# Fitting a nanobody to a charged helix and a nonpolar ridge

A surface that mixes charges with exposed nonpolar groups poses two problems at once. A binder must cover the greasy parts closely enough to displace water, yet offer a partner to any charge it buries along the way. The site studied here, on an HTH hxlR-type domain-containing protein from Exiguobacterium, is of this kind. Its helices present arginine, lysine and glutamate, while the neighbouring strands and loop display valine, tyrosine and proline.

Target sequence: MSKFSIPVEAALKVIGGKWKVVILCHLFKDKYRTSELKRLMPNVSQKMLVQQLRELEQDGVIRRVIYHQAPPKVEYELTDYGRSLKSTMDVLCDWGEQHLQNEHLKNSC

Starting nanobody: QVQLVESGGGSVQAGGSLRLSCAASGVTSGIETMGWFRQAPGKQREFVAAILILLDETYYADSVKGRFTITRDNAKNTMYLQMDSLKPEDTAVYYCNAQALISRRPDESYWGQGTQVTVSS

Backbone model:
Amino acid sequence: MSKFSIPVEAALKVIGGKWKVVILCHLFKDKYRTSELKRLMPNVSQKMLVQQLRELEQDGVIRRVIYHQAPPKVEYELTDYGRSLKSTMDVLCDWGEQHLQNEHLKNSC
Amino acid sequence: QVQLVESGGGSVQAGGSLRLSCAASGVTSGIETMGWFRQAPGKQREFVAAILILLDETYYADSVKGRFTITRDNAKNTMYLQMDSLKPEDTAVYYCNAQALISRRPDESYWGQGTQVTVSS
């Protein structure tokens, strides 16, 4: 019999991996088009970025804002559910900063 | 700076087909959207079709849905508009359009010179 899943596994299912938390950090600041996110995250491939955005959207963390103009413009923003991750991400970033200082590395979230 | 050159316009009988091409050159890496607009004499320029490059999604005006298809060849930086089941109402000058994100400035919009499409009854 397998052990019960611990709750952090549920969180990682939604925000786990290298790119999703980085996307969320940007979206806490503003809404962005896909091309703007790609520019902010130059090391992610286009295919990976689009896939990460679709997964975050499927999980209800972000939504697409479609401006019905000619031609259409599409931006991504956090949902209310996605915004509920703010305090969690802040604690994670604080821990990460302390971790980097212990290893003589400086990085910010 | 983006340069857009349209080709493929011409005259055709109602029910016929044409394929428009738009070749993009210059600094094309910032282009987010490519599309087609058209303008009949005495009318305002109207949207026909667009492709959102990174999302690989297409959008069409209601008047052309099911009849027109927009595609892009990334290798050639060329966009196409396949126009089927043409009607006299499709007669217009067709303009290629590209919109680019330039850093912290408003989007730049680039236009071709236009290509005439004439559909006779």
């Amino acid at each position: 019999m397998s052990k019960f899943s611990i709750p952090v596994e549920a969180a990682l299912k939604v925000i786990g991996g290298k790119w999703k938390v980085v996307i969320l950090c940007h979206l806490f600041k503003d809404k962005y088009r896909t091309s703007e996110l790609k520019r902010l995250m130059p090391n992610v491939s286009q295919k990976m970025l689009v896939q990460q955005l679709r997964e975050l959207e499927q999980d209800g963390v972000i939504r697409r804002v479609i401006y019905h103009q000619a031609p259409p413009k599409v931006e991504y923003e956090l949902t209310d559910y996605g915004r509920s991750l703010k305090s969690t991400m802040d604690v994670l970033c604080d821990w990460g900063e302390q971790h980097l200082q212990n290893e003589h590395l400086k990085n910010s979230c | 700076q983006v340069q857009l050159v349209e080709s493929g316009g011409g005259s055709v009988q109602a029910g016929g087909s044409l394929r428009l091409s738009c070749a993009a050159s210059g600094v094309t890496s910032g282009i987010e959207t490519m599309g087609w607009f058209r303008q009949a004499p005495g009318k305002q320029r109207e949207f026909v079709a667009a492709i959102l490059i990174l999302l690989d999604e297409t959008y069409y005006a209601d008047s052309v849905k099911g009849r027109f298809t927009i595609t892009r060849d990334n290798a050639k930086n060329t966009m196409y508009l396949q126009m089927d089941s043409l009607k006299p109402e499709d007669t217009a000058v067709y303009y290629c359009n590209a919109q680019a994100l330039i850093s912290r400035r408003p989007d730049e919009s680039y236009w071709g010179q236009g290509t005439q499409v004439t559909v006779s009854s």

Residues are numbered sequentially along each chain, with no antibody numbering scheme. All structures and outcomes here come from computation, and no affinity has been measured.

At the start, the binder's CDR1 and CDR3 loops meet the target between R33 and R39. CDR2 reaches across target T34, Q46, R64 and V74, and the binder's framework residues F37 and F47 lie against the loop from target A70 to P72. Each variant is made from and compared with the reference, the best design up to that point. Mutations always refer to the binder.

## I53L/L55D/Y59V

I53L/L55D/Y59V in CDR2 weakens predicted binding. In the reference, binder I53 only grazes target Q46, L55 rests on target T34 and V74, and Y59 lies against target P72. The variant has no reliable modelled pose. Placing an aspartate on a largely nonpolar patch is a plausible cost, but the mutations cannot be judged separately.

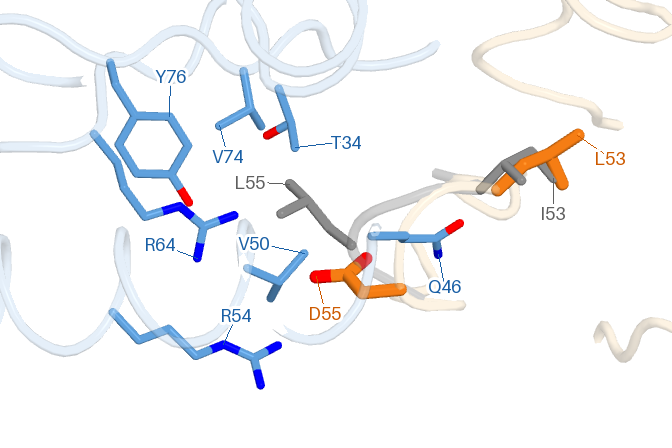
L55D and I53L are overlaid on the earlier pose near target T34, Q46, V50 and V74, with old side chains gray, new ones orange and target residues blue. The close-ups each come from a single predicted structure, whose polar contacts are dashed; the discussion ignores those that don't recur across predictions.

## E32F/L54G/L101Y

E32F/L54G/L101Y appears to hurt predicted binding severely, and no dependable pose emerges. Phenylalanine cannot reproduce binder E32's salt bridge to target R33 or its hydrogen bond to S35. Glycine removes the side chain that covered target T34, S35 and Q46, and tyrosine adds bulk where binder L101 met target E36 and R39. Any of these could contribute.

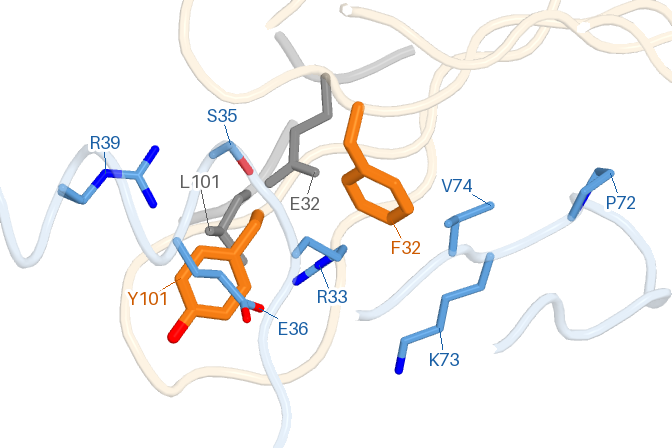
L101Y and E32F are shown with target R33, S35, E36 and R39.

## L52Y

With L52Y, the binder is predicted to hold the target more firmly. Leucine at this CDR2 position touches only target V74, whereas tyrosine spreads across P72, K73 and V74. The pose shifts: binder E32 and T33 gain hydrogen bonds to the target backbone at S35 and P72, while some packing on target A70 and P71 is lost. The broader ring and the new seating probably share the credit. This variant becomes the reference.

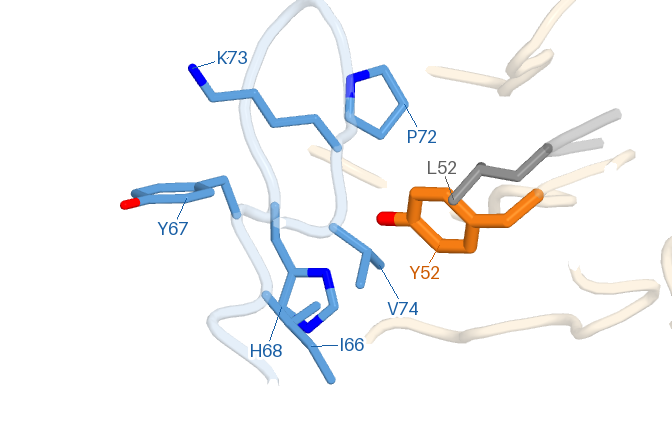
L52Y is shown beside target P72, K73 and V74.

## D56G/R104K

D56G/R104K greatly weakens predicted binding and leaves no trustworthy pose. Neither binder D56, in CDR2, nor R104, in CDR3, has a steady target contact in the reference, so contacts do not explain the loss. Glycine might loosen the CDR2 loop, though that is conjecture.

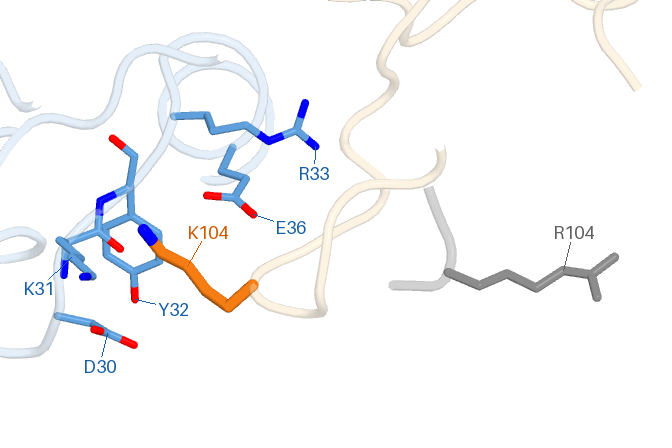
R104K is overlaid on the earlier pose near target D30, K31, Y32 and E36.

## E32D/Y52L/I102V

E32D/Y52L/I102V seems to help binding in the model. The shorter acid at binder position 32 keeps the salt bridge to target R33 and a hydrogen bond to S35, giving up the bond to that serine's backbone. Binder V102, in CDR3, forms a backbone hydrogen bond to target R39, which isoleucine only brushed.

Leucine at binder position 52 again touches just target V74, and the pose shifts to restore packing on target A70 and P71. The tyrosine is thus dispensable in this combination, although its removal need not be the source of the gain. All three mutations are carried forward.

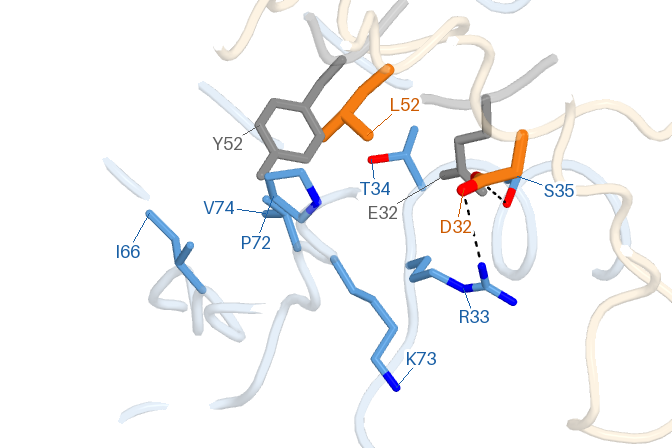
E32D and Y52L are shown with target R33, S35, P72 and V74.

## L55S

With L55S, the binder is expected to hold the target less firmly. In the reference, binder L55 fills a patch formed by target T34, V50, V74 and Y76. Serine scarcely reaches V50, and new packing of binder Y59 on target V74 does not make up the difference. This isolated mutation suggests that the patch needs a sizeable nonpolar side chain.

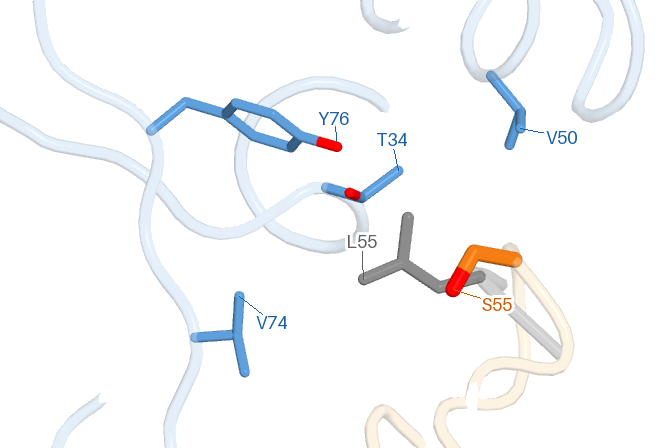
L55S is shown against target T34, V50, V74 and Y76.

## Y59K

Y59K sharply weakens predicted binding, with no reliable pose remaining. Binder Y59 does two jobs in the reference, packing on target P72 and hydrogen bonding to target R64. Lysine lacks the flat ring and would bring a positive charge near the arginine, a likely source of repulsion.

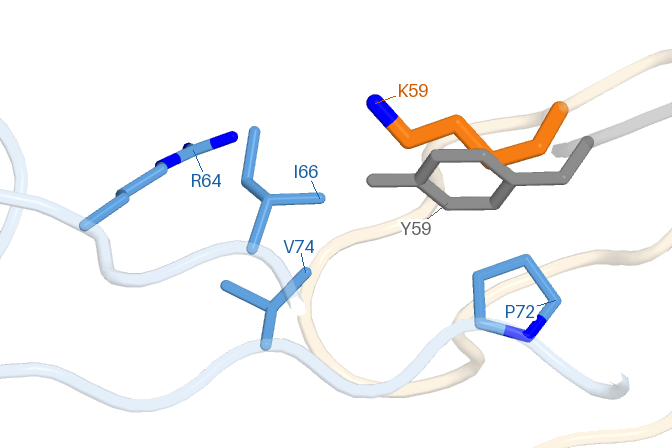
Y59K is shown near target R64, I66, P72 and V74.

## L54A/E57S/R105Y

L54A/E57S/R105Y looks very damaging to predicted binding, and the pose becomes uncertain. Alanine offers little of the surface that binder L54 lays on target T34, S35, K38 and Q46. The other mutations remove the charges behind two salt bridges, binder E57 to target R64 and binder R105 to target E36. The individual costs are unresolved.

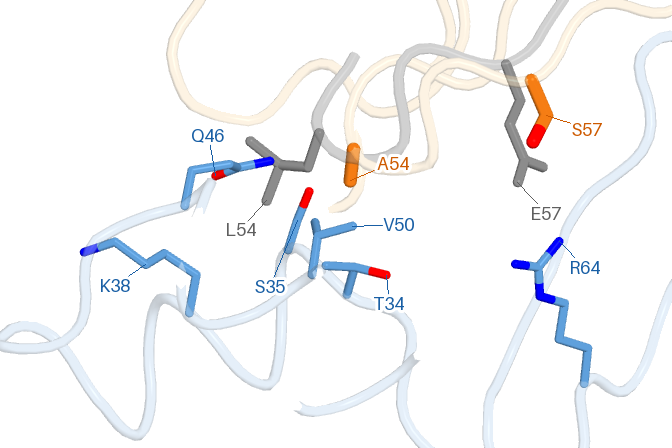
L54A and E57S are shown with target T34, S35, K38, Q46 and R64.

## L54I/P106L

With L54I/P106L, the modelled binder grips the target more firmly. Binder I54 keeps the packing on target T34, S35 and Q46 and the backbone hydrogen bond to Q46, but loses touch with K38. Binder position 106, in CDR3, makes no steady contact as either proline or leucine.

The new contacts appear nearby, where binder R104 forms a salt bridge with target D30, bonds to the backbone of K31 and packs on Y32. Replacing the rigid proline may let CDR3 settle against this target loop. Both mutations enter the reference.

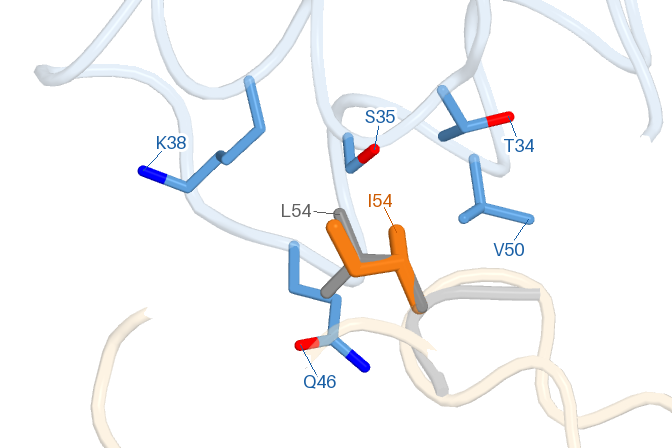
L54I is shown among target T34, S35, K38 and Q46.

## G30D/R104K/R105G

G30D/R104K/R105G strengthens predicted binding. In CDR1, binder D30 forms a salt bridge with target R39, which glycine hardly touched. Binder K104 keeps the contacts with target D30, K31 and Y32 but gives up arginine's bridges to E36 and E75. Binder G105 retains a backbone hydrogen bond to target E36, shedding both its bridges to D30 and E75 and an uncomfortable approach to the like-charged K31.

Several ion pairs disappear, including binder D107 with target K73, so the placement of charges may matter more than their number. Lysine at binder position 104 is also evidently tolerated here, unlike in the earlier pairing with D56G. This variant becomes the reference.

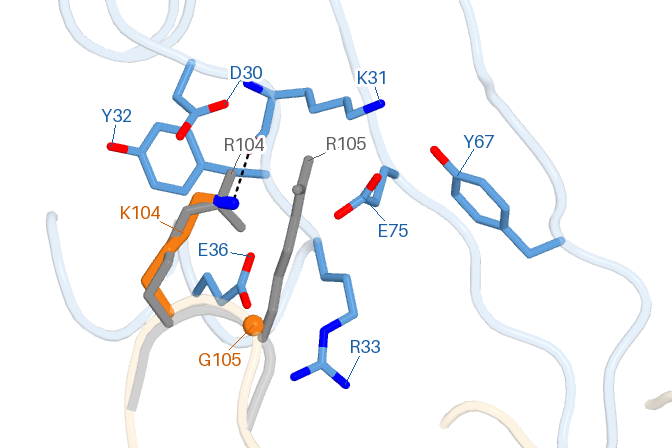
R104K and R105G are shown with target D30, K31, Y32, E36 and E75.

## D30G/V102I/K104R

D30G/V102I/K104R seems to hurt binding in the model. Binder I102 keeps the backbone hydrogen bond to target R39, and R104 regains a salt bridge to target E36. Glycine at binder position 30, however, cannot pair with target R39. That missing bridge is the most visible explanation, though it is not tested alone.

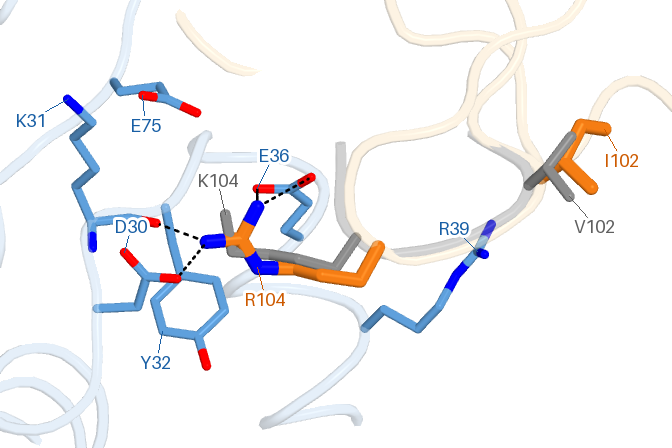
K104R and V102I are shown with target D30, Y32, E36 and R39.

## G105N

With G105N, the binder is predicted to hold the target about as firmly as before. The hydrogen bond to target E36 survives, as suits a contact made by the binder's backbone. Binder K104 gains a salt bridge to the same glutamate without evident benefit. The reference keeps glycine.

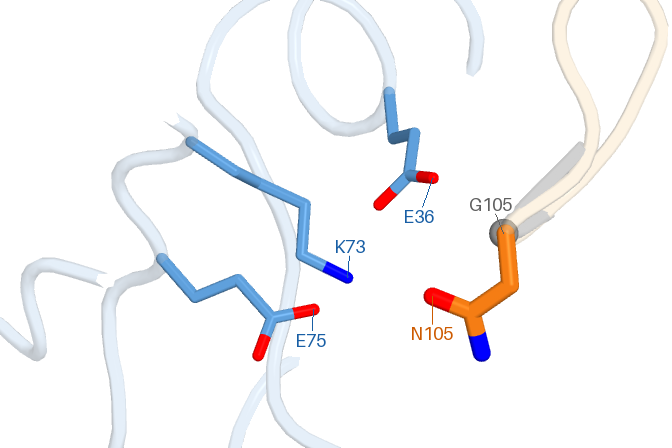
G105N is shown near target E36, K73 and E75.

## E57S/N97G/L101G

E57S/N97G/L101G greatly weakens predicted binding, and no convincing pose is found. Serine cannot keep binder E57's salt bridge to target R64. In CDR3, binder N97 only skims target P71, but L101 covers target S35, E36 and R39. Lost ion pairing, lost packing and a floppier loop could all play a part.

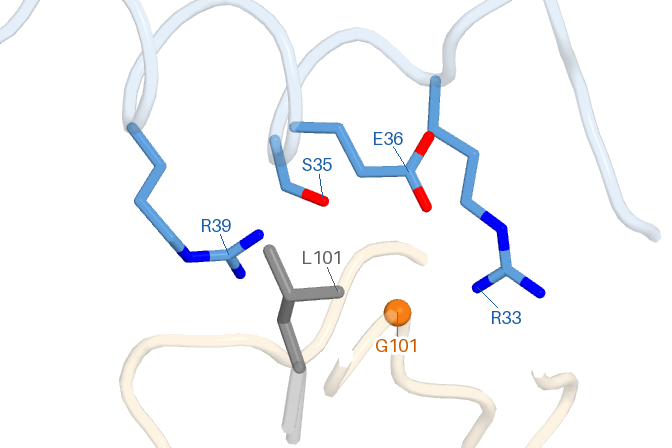
L101G is shown against target R33, S35, E36 and R39.

## D30P/G105P

D30P/G105P appears to do severe harm to predicted binding. Neither proline makes a steady contact, so the salt bridge to target R39 and the backbone hydrogen bond to target E36 both vanish. Proline has no amide hydrogen and restricts the backbone, which may explain why it loses a bond that arginine, glycine and asparagine all support at binder position 105. Farther away, binder L55 slips off target V50 and Y76.

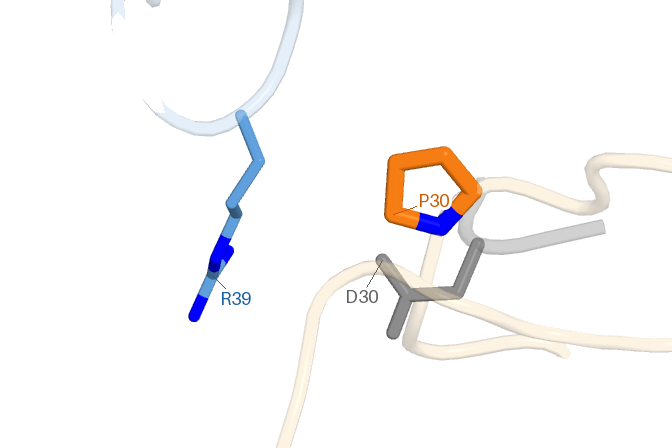
D30P is shown beside target R39.

## Y59L

With Y59L, the binder's predicted hold on the target loosens. Leucine still packs on target P72 but cannot hydrogen bond to R64. Binder F47 also loses target A70, and binder L55 loses target V74 and Y76. Nonpolar bulk alone seems insufficient, and the tyrosine may help seat its neighbours.

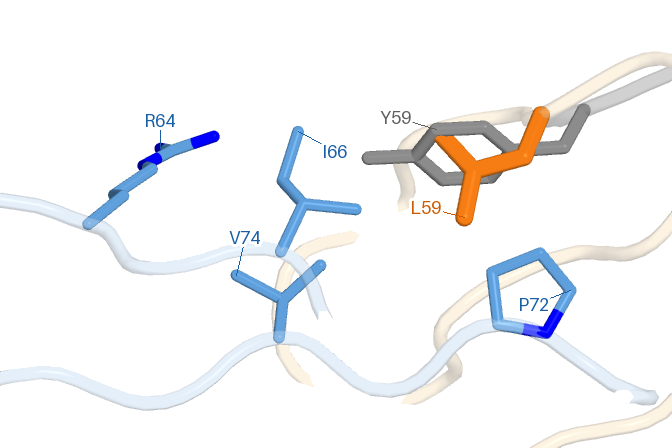
Y59L is shown with target R64, I66, P72 and V74.

## D32N/L101I

D32N/L101I weakens predicted binding, conservative as both mutations are. Binder N32 still touches target S35 but loses the hydrogen bond to it and the salt bridge to R33. Binder I101 stays on target E36 and R39, without leucine's packing on S35 or the backbone bond to R39. Binder I54 and L55 lose some packing too. Charge at one position and branching at the other may both matter.

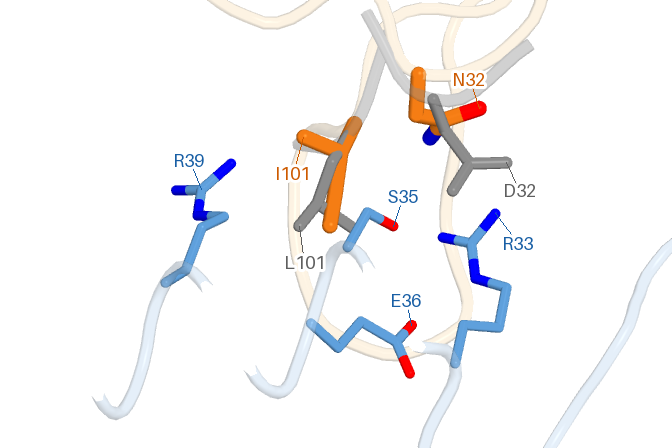
L101I and D32N are shown with target R33, S35, E36 and R39.

## Y59D

Y59D seems to hurt binding in the model. An acid might be expected to pair with target R64, but binder D59 only packs on target P72, and the hydrogen bond to the arginine is lost. Aspartate is probably too short: complementary charge is of little use without reach.

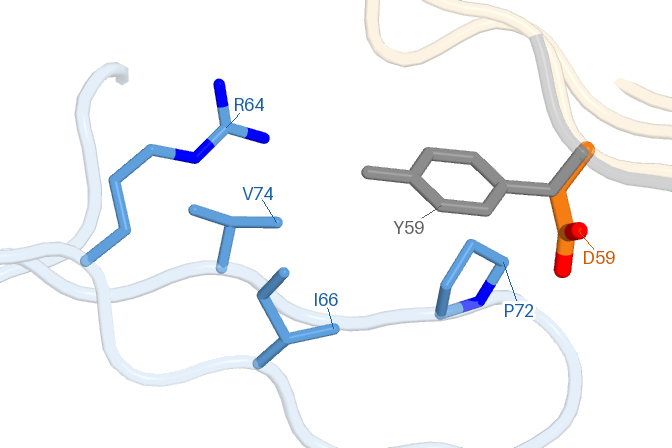
Y59D is shown near target R64, I66, P72 and V74.

## I54L

With I54L, the binder is expected to hold the target about as well as the reference does. Both isomers pack on target T34, S35, K38 and Q46 in this comparison, and leucine adds a backbone hydrogen bond to Q46. Their equivalence hints that the gain from L54I/P106L owed more to P106L, although the background has since changed. Isoleucine is retained.

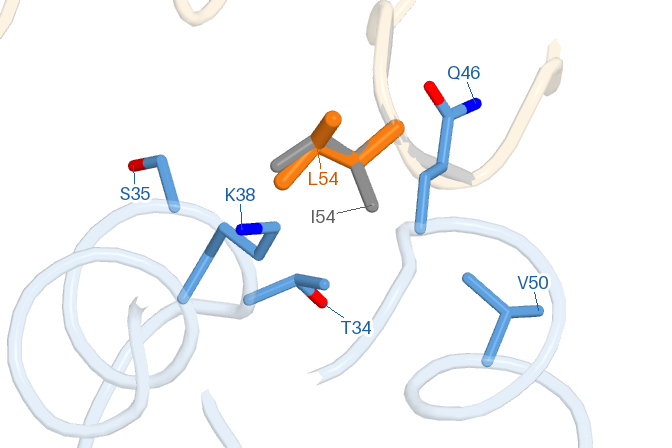
I54L is shown among target T34, S35, K38 and Q46.

## The resulting design

The best design is the reference established by G30D/R104K/R105G. It differs from the start by G30D/E32D/L54I/I102V/R104K/R105G/P106L, has a confidently modelled interface and is predicted to bind far better.

Final sequence: QVQLVESGGGSVQAGGSLRLSCAASGVTSDIDTMGWFRQAPGKQREFVAAILIILDETYYADSVKGRFTITRDNAKNTMYLQMDSLKPEDTAVYYCNAQALVSKGLDESYWGQGTQVTVSS

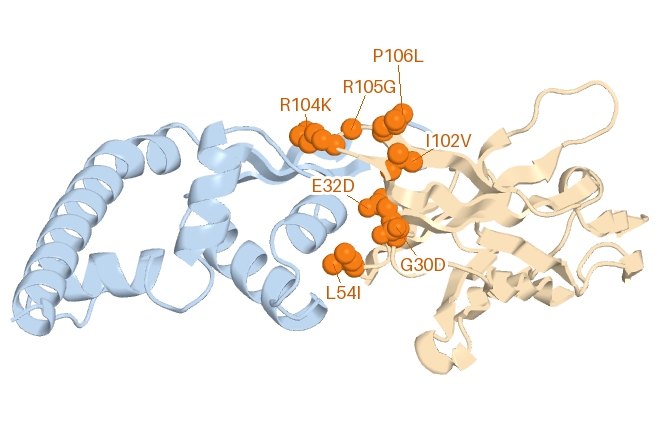
The whole final complex is shown with the target pale blue, the binder pale orange and the side chains that differ from the start as orange spheres.

## What this target asks of a binder

The predictions favor a nonpolar centre. Binder position 55 suits leucine, covering target T34, V50, V74 and Y76, while position 54 accepts leucine or isoleucine. Binder position 59 is best served by tyrosine, which spans target P72 and R64 as none of its tested replacements does. Binder F37 and F47 cover the target's proline-rich loop, though neither is varied. Position 52 can be leucine or tyrosine, depending on the pose.

Around this centre, the favored design sets acids against the target's arginines: binder D30 at R39, D32 and D107 at R33, and E57 at R64. In CDR3, binder L101 lies along the target helix, K104 meets target D30 and Y32, and positions 101, 102 and 105 supply backbone hydrogen bonds. Support for most of these comes from grouped mutations and modelled contacts, so it is less direct than for positions 55 and 59.

The predictions discourage a small polar side chain at binder position 55 and lysine, leucine or aspartate at 59. More tentatively, they argue against removing the acids at 30, 32 and 57, trimming 54 or 101 to alanine or glycine, and introducing prolines at 30 and 105. Extra salt bridges bring no automatic gain, and loop residues that never steadily touch the target can still matter.